# Nanobody variants against an Oceanobacillus HPr family protein

The target is an HPr family phosphocarrier protein from Oceanobacillus.

Target sequence: MDKIGSYKIKLNDNMHMKEVLKLHQIASNCSSNIYLYREQMIADTKNLPKLLSFFLTTSADQTFSMIIDGENAEKDHKEITSFLERDTINVLYEADYHINEDESIVI

Starting nanobody, numbered sequentially along the chain: EVQLVESGGGLVQPGGSLRLSCAASRFNVGQVLTYWVRQAPGKGLEWVSEISPGEGTTKYPDSVKGRFTISRDNAKNTLYLQMNSLRPEDTAVYYCAARGALLSRRKLYPPEDYRGQGTLVTVSS

Predicted structure:
């Protein structure tokens, strides 16, 4: 059984470079896969060039989803949730899913 | 895998009412954009209702506003369309639909639309 978390995020302001680099650092330490998506664009947060491009093309007041696929250590989970409490970030809602390894789900 | 199954269609007289149901699998109706479209004979698809994920903001085109109501039951994972004051021009195959990103085998794919096979509503004397 795989755990999947989903956060719908609205930016209150543009993401600064330091914030993007911090998110990349957090994601790189996680055992889960963390994706951002909006409209037609998907960024793997462990791929820094794609993550930078995602935020360079995302303006204030746009919304996007953060998808966390997999389990994380408690420390890493707390780093993710603490990051989401930044003033630039407004979490509109969140959801959890549990699926079998070979199953698919629409998020 | 991803399924939307509509039911509740049938023959109804003008001024009557019907409630359509849509049972969903492989997504939560409350967590993705869900909507209804219809296709009248010989016509293209017409959007007739949507409900946003999360807060559940609803939207309708003028052609059905005030007569149709979209709703959902998260516990049953079911989307509904209540249709009142039906008119002959409402005759169509009605489809429930959802739009979201597929997560499959630990990969996230760009959002796509998913649609059921439809249920026929005929409004006639």
């Amino acid at each position: 059984m795989d755990k999947i978390g989903s956060y719908k995020i609205k930016l209150n302001d543009n993401m600064h470079m330091k914030e993007v680099l911090k998110l990349h650092q957090i994601a790189s330490n996680c055992s889960s896969n963390i994706y951002l998506y909006r409209e037609q664009m998907i960024a793997d947060t462990k791929n820094l060039p794609k993550l930078l491009s995602f935020f360079l093309t995302t303006s204030a007041d746009q919304t996007f989803s953060m998808i966390i696929d997999g389990e994380n250590a408690e420390k890493d989970h707390k780093e993710i949730t603490s990051f989401l409490e930044r003033d630039t970030i407004n979490v509109l809602y969140e959801a959890d899913y549990h699926i079998n390894e070979d199953e698919s789900i629409v998020i | 895998e991803v399924q939307l199954v509509e039911s509740g269609g049938g023959l109804v007289q003008p001024g009557g009412s019907l409630r359509l149901s849509c049972a969903a699998s492989r997504f939560n109706v409350g967590q993705v954009l869900t909507y209804w479209v219809r296709q009248a004979p010989g016509k293209g698809l017409e959007w007739v209702s949507e409900i946003s994920p999360g807060e559940g903001t609803t939207k309708y085109p003028d052609s059905v506003k005030g007569r149709f109501t979209i709703s959902r039951d998260n516990a049953k994972n079911t989307l509904y369309l209540q249709m009142n004051s039906l008119r002959p021009e409402d005759t169509a195959v009605y489809y429930c639909a959802a739009r979201g990103a597929l997560l499959s085998r630990r990969k996230l794919y760009p959002p796509e639309d998913y649609r059921g096979q439809g249920t026929l509503v005929t409004v006639s004397s």

All structures and effects described here are predicted, and none is measured.

## CDR1 and CDR2

The first variant combines F27M in CDR1, where F27 rests against target V106, with P53D in CDR2, where P53 meets target Y93. It outperforms the starting design in silico and becomes the baseline. M27 keeps the V106 contact, while D53 adds a hydrogen bond to Y93 and a salt bridge to target K8. These polar links may help, but the two mutations' contributions cannot be separated.

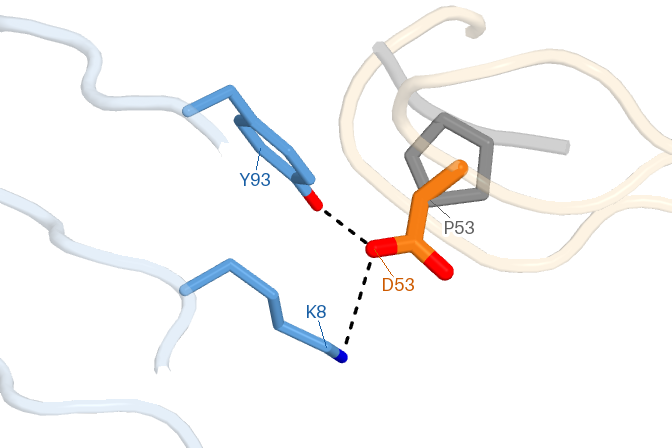
P53D is shown with the old side chain in gray, the new one in orange, and target K8 and Y93 in blue. Only one of the repeated predictions is pictured each time, with dashes for its possible hydrogen bonds; a bond that most other predictions lack is treated as absent in the text.

## CDR3 and the target strands

L108G removes a CDR3 side chain that lies against target Y35, Y37 and I42. Predicted binding is sharply reduced, and the baseline stands. No reliable bound structure emerges; glycine probably leaves this hydrophobic patch uncovered and loosens the loop.

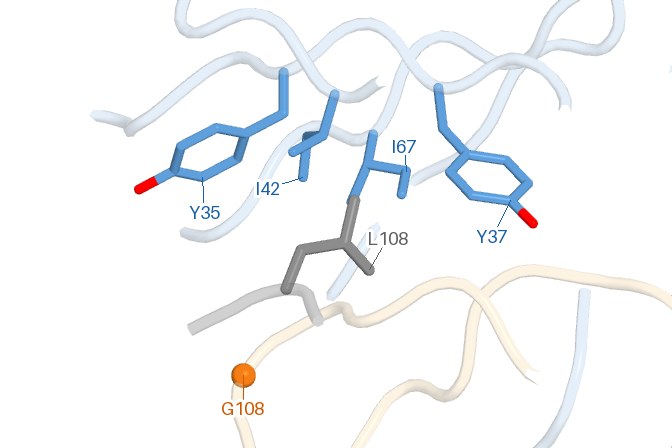
L108G is shown with target Y35, Y37, I42 and I67.

G100V and Y109F alter two marginal CDR3 contacts: G100 grazes target V106 and I107, and Y109 grazes target I42. The predicted effect is strongly negative, and neither is kept. The nanobody has no dependable placement on the target. Valine may crowd a spot suited to glycine, though the lost tyrosine hydroxyl could also matter.

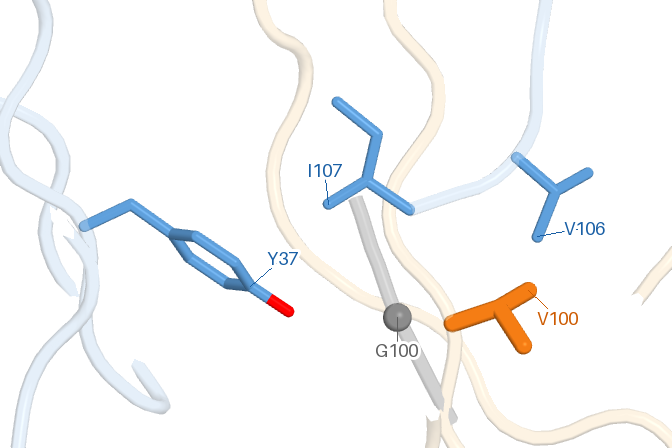
G100V is shown with target Y37, V106 and I107.

G100I changes the same glycine, alongside R106H. Binder R106 forms a salt bridge with target D69 and hydrogen bonds involving backbone atoms with target N33, Y35 and D69. This variant greatly underperforms the baseline in silico and is dropped. Its binding mode is unresolved. Histidine is shorter than arginine and mostly neutral, so a lost charge pair may compound the bulk at position 100.

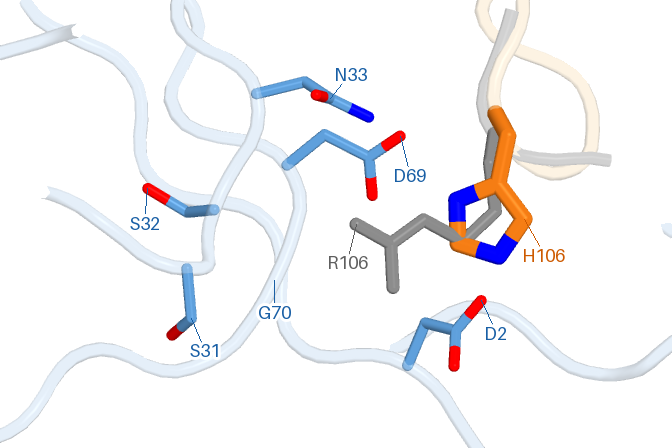
R106H is shown with nearby target residues, including D2, N33 and D69.

At the ends of CDR3, R99P replaces a residue with no stable target contact, and Y114F changes a ring that leans on target V106. The pair is predicted to weaken binding substantially and is rejected. F114 still meets V106 and P99 brushes target Y37, while target I42 trades binder P110 for P111. These modest shifts do not explain so large a loss.

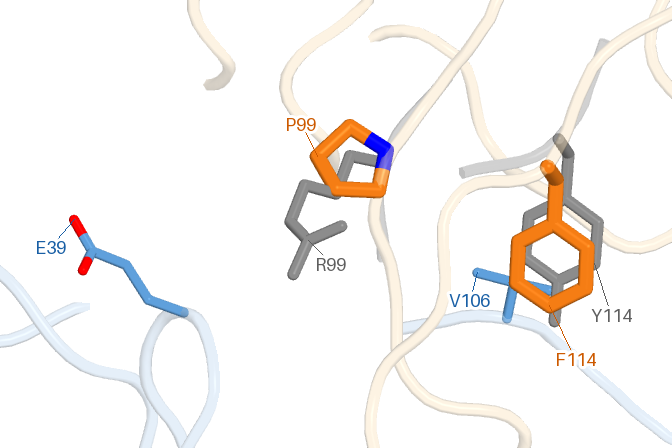
Y114F and R99P are shown with target E39 and V106.

L102V shortens a CDR3 side chain that touches target S104. Predicted binding is essentially unchanged, and the baseline keeps leucine. V102 only skims target S104, I105 and V106, which suggests that the leucine's contact contributes little.

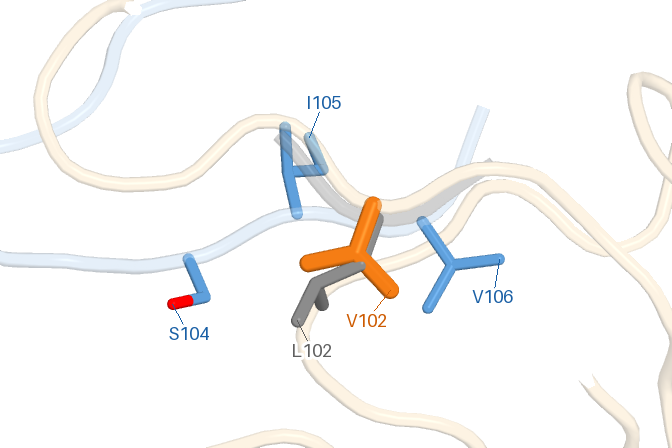
L102V is shown with target S104, I105 and V106.

## Around the target's acidic residues

N28D changes a CDR1 residue lying against target Y97, and R105I changes a CDR3 residue just within reach of target E101 and E103. Together they are predicted to diminish binding, so both are discarded. The new residues make much the same contacts, although binder R106 loses its hydrogen bond to target N33. Both mutations make the nanobody more negative, which may be unfavorable near this acidic stretch.

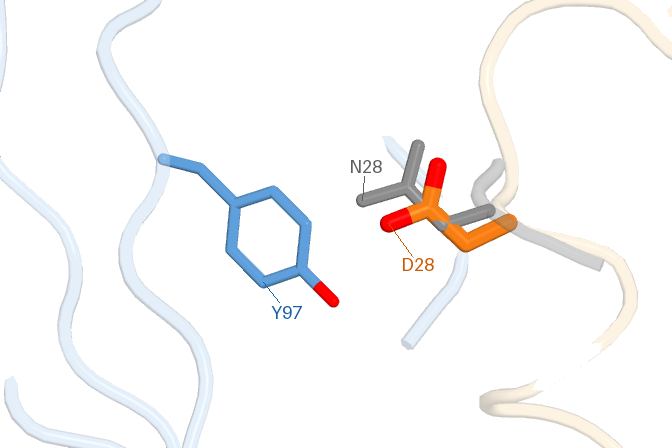
N28D is shown with target Y97.

R106Y and L108W put aromatic rings in place of the arginine paired with target D69 and the leucine covering target Y35, Y37 and I42. The predicted effect is large and negative, leaving the baseline as it is. No trustworthy complex results; lost charge and excess bulk are both plausible causes.

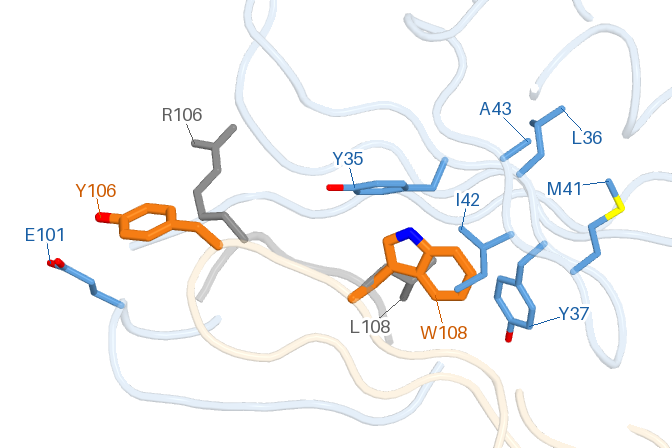
The L108W and R106Y variant is laid onto the earlier design's pose, near target Y35, Y37, I42 and E101.

R106Y alone replaces the partner of target D69 while leaving binder L108 intact. It underperforms the baseline in silico, less severely than the pair, and is not kept. Y106 still touches D69 and hydrogen bonds to target D2, but the salt bridge is gone, as is the hydrogen bond between binder S104 and target S104. Positive charge therefore seems useful here, and L108W probably accounts for the pair's additional loss.

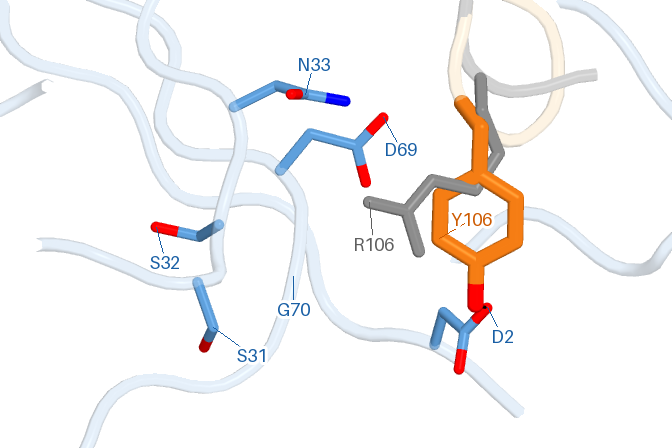
R106Y is shown with nearby target residues, including D2, N33 and D69.

## The hydrophobic contacts of CDR3

L103P is combined with Y109L, at the position that grazes target I42. Binder L103 sits among target I4, D69, I105 and I107, and its backbone hydrogen bonds to that of I105. Predicted binding is greatly reduced, and both mutations are dropped. The variant has no convincing bound arrangement. Proline lacks an amide hydrogen and may disrupt the backbone pairing, though Y109L could contribute.

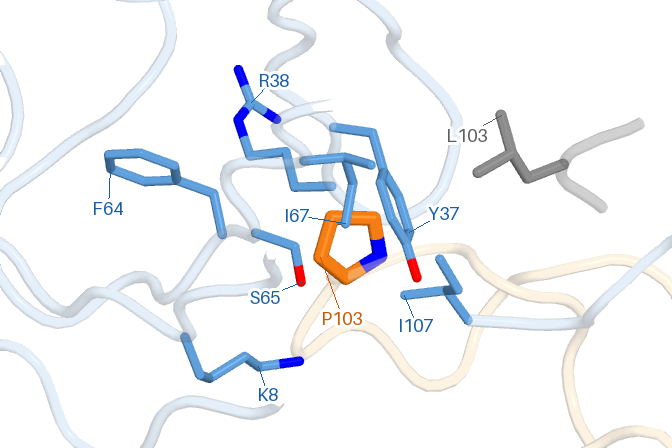
The L103P variant is laid onto the earlier design's pose, with target residues including Y37, I67 and I107.

P110W enlarges a residue touching target I42, while Y114V shrinks the one against target V106. The variant is predicted to weaken binding and is set aside. W110 meets target Q40 instead, V114 hardly reaches V106, and binder D53 loses contact with target Y93. Poorer coverage of the two hydrophobic sites is a likely cause.

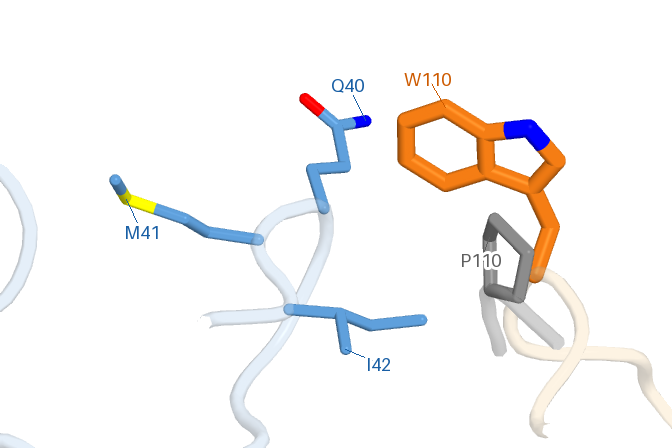
P110W is shown with target Q40, M41 and I42.

L103F replaces the leucine lying among target I4, D69, I105 and I107. It is predicted to boost binding and joins F27M and P53D in the baseline. F103 preserves the backbone bond to I105 and also reaches target I99, suggesting that the ring fills this largely hydrophobic site better. Elsewhere, binder N28 and Q31 gain hydrogen bonds to target Y97 and S6, respectively, while binder D53 lets go of target Y93.

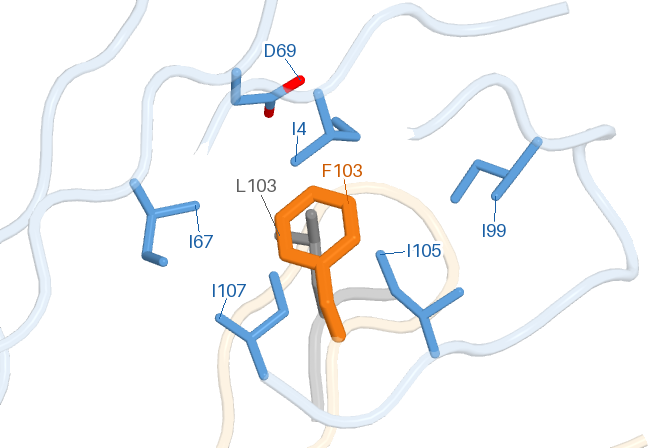
L103F is shown with target I4, I67, D69, I99, I105 and I107.

## Contacts across the three CDRs

Q31M changes a CDR1 glutamine that hydrogen bonds to target S6 and S65 and touches target K8, Y93 and I107. It comes with D53P, which returns the salt-bridge partner of K8 to proline. Predicted binding is improved, and both mutations enter the baseline. M31 lies along target S6, Y7, K8, Y93 and A95 and retains a backbone hydrogen bond to K8, which P53 also touches. Nonpolar packing may outweigh the lost polar links, but neither mutation is tested alone.

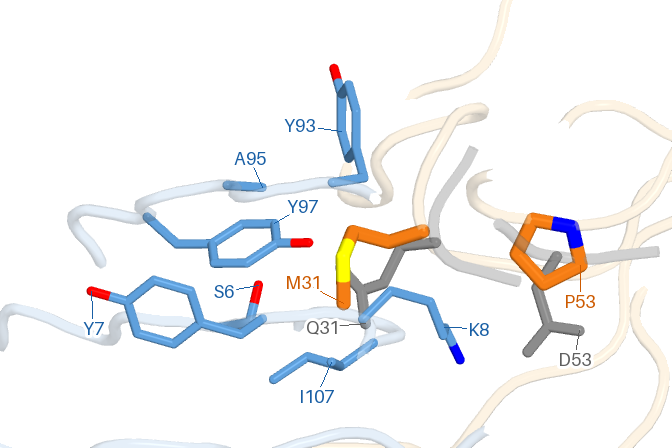
Q31M and D53P are shown with target residues including S6, Y7, K8, Y93 and A95.

G100I, now on its own, adds a branched side chain where glycine lightly contacts target Y37, V106 and I107. It underperforms in silico by a wide margin, so glycine stays. No reliable complex is obtained. As in both earlier variants at this position, the loop appears to need glycine's small size or backbone freedom.

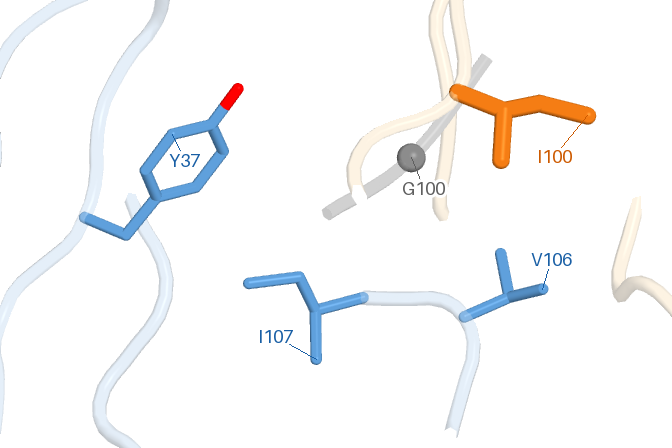
G100I is shown with target Y37, V106 and I107.

N28W replaces the asparagine against target A95 and Y97, and R106M replaces the arginine that now pairs with both target D2 and D69. The predicted effect is strongly negative, and neither is carried forward. W28 keeps its neighbors and adds a hydrogen bond to the target D96 backbone, whereas M106 only brushes D69. The lost salt bridges are the likelier cause, consistent with R106Y, although tryptophan may carry its own cost.

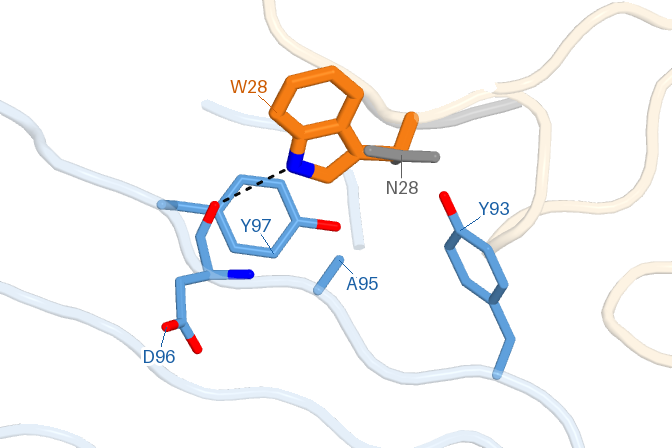
N28W is shown with target Y93, A95, D96 and Y97.

M27D puts a charge on the CDR1 residue against target V106, and G54R enlarges a CDR2 glycine that skims target K8, L92 and Y93. The pair is predicted to diminish binding greatly, and the baseline holds. R54 lies against Y93, but D27 has no lasting target contact. Binder R26 also loses its packing with target E103 and its backbone bond to V106. Aspartate may unsettle CDR1 at a hydrophobic site, though G54R could share the blame.

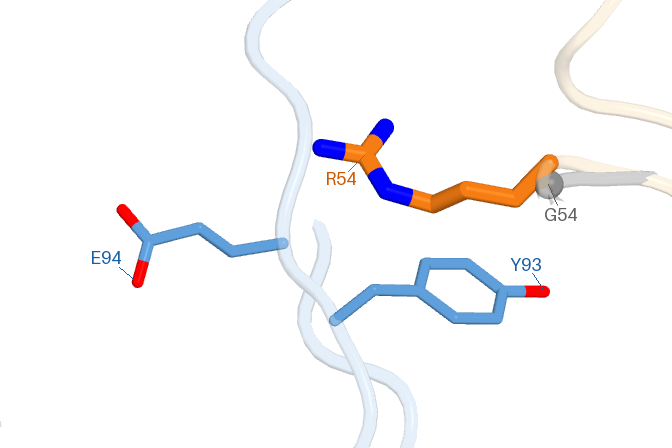
G54R is shown with target Y93 and E94, with the old binder laid onto the new pose.

## The whole interface

The best design carries F27M, Q31M and L103F, with position 53 back at its original proline. It far outperforms the starting design in silico.

Final sequence: EVQLVESGGGLVQPGGSLRLSCAASRMNVGMVLTYWVRQAPGKGLEWVSEISPGEGTTKYPDSVKGRFTISRDNAKNTLYLQMNSLRPEDTAVYYCAARGALFSRRKLYPPEDYRGQGTLVTVSS

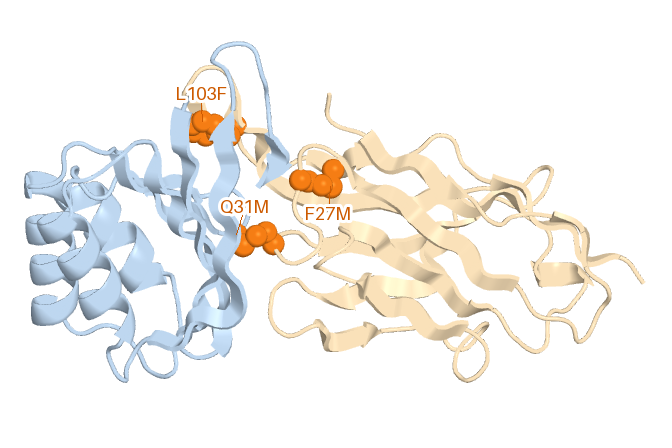
The final complex shows the target in pale blue and the binder in pale orange, with side chains that differ from the start as orange spheres.

The predictions favor a binder that pairs its backbone with the target's C-terminal strand: binder F103, R26 and A101 bond to target I105, V106 and I107, respectively. Single mutations give the clearest side-chain preferences. These are phenylalanine at binder position 103 for a cluster of target isoleucines, arginine at 106 for target D2 and D69, leucine at 108 for target Y37 and I42, and glycine at 100.

Paired mutations more tentatively support methionine at binder position 31 near target Y93 and A95, and sizable hydrophobic or aromatic side chains at 27 and 114 around target V106. Position 102 accepts leucine or valine. The predictions argue against bulk at 100, loss of charge at 106, and either glycine or tryptophan at 108. With less certainty, they also disfavor proline at 99 or 103 and aspartate at 27 or 28.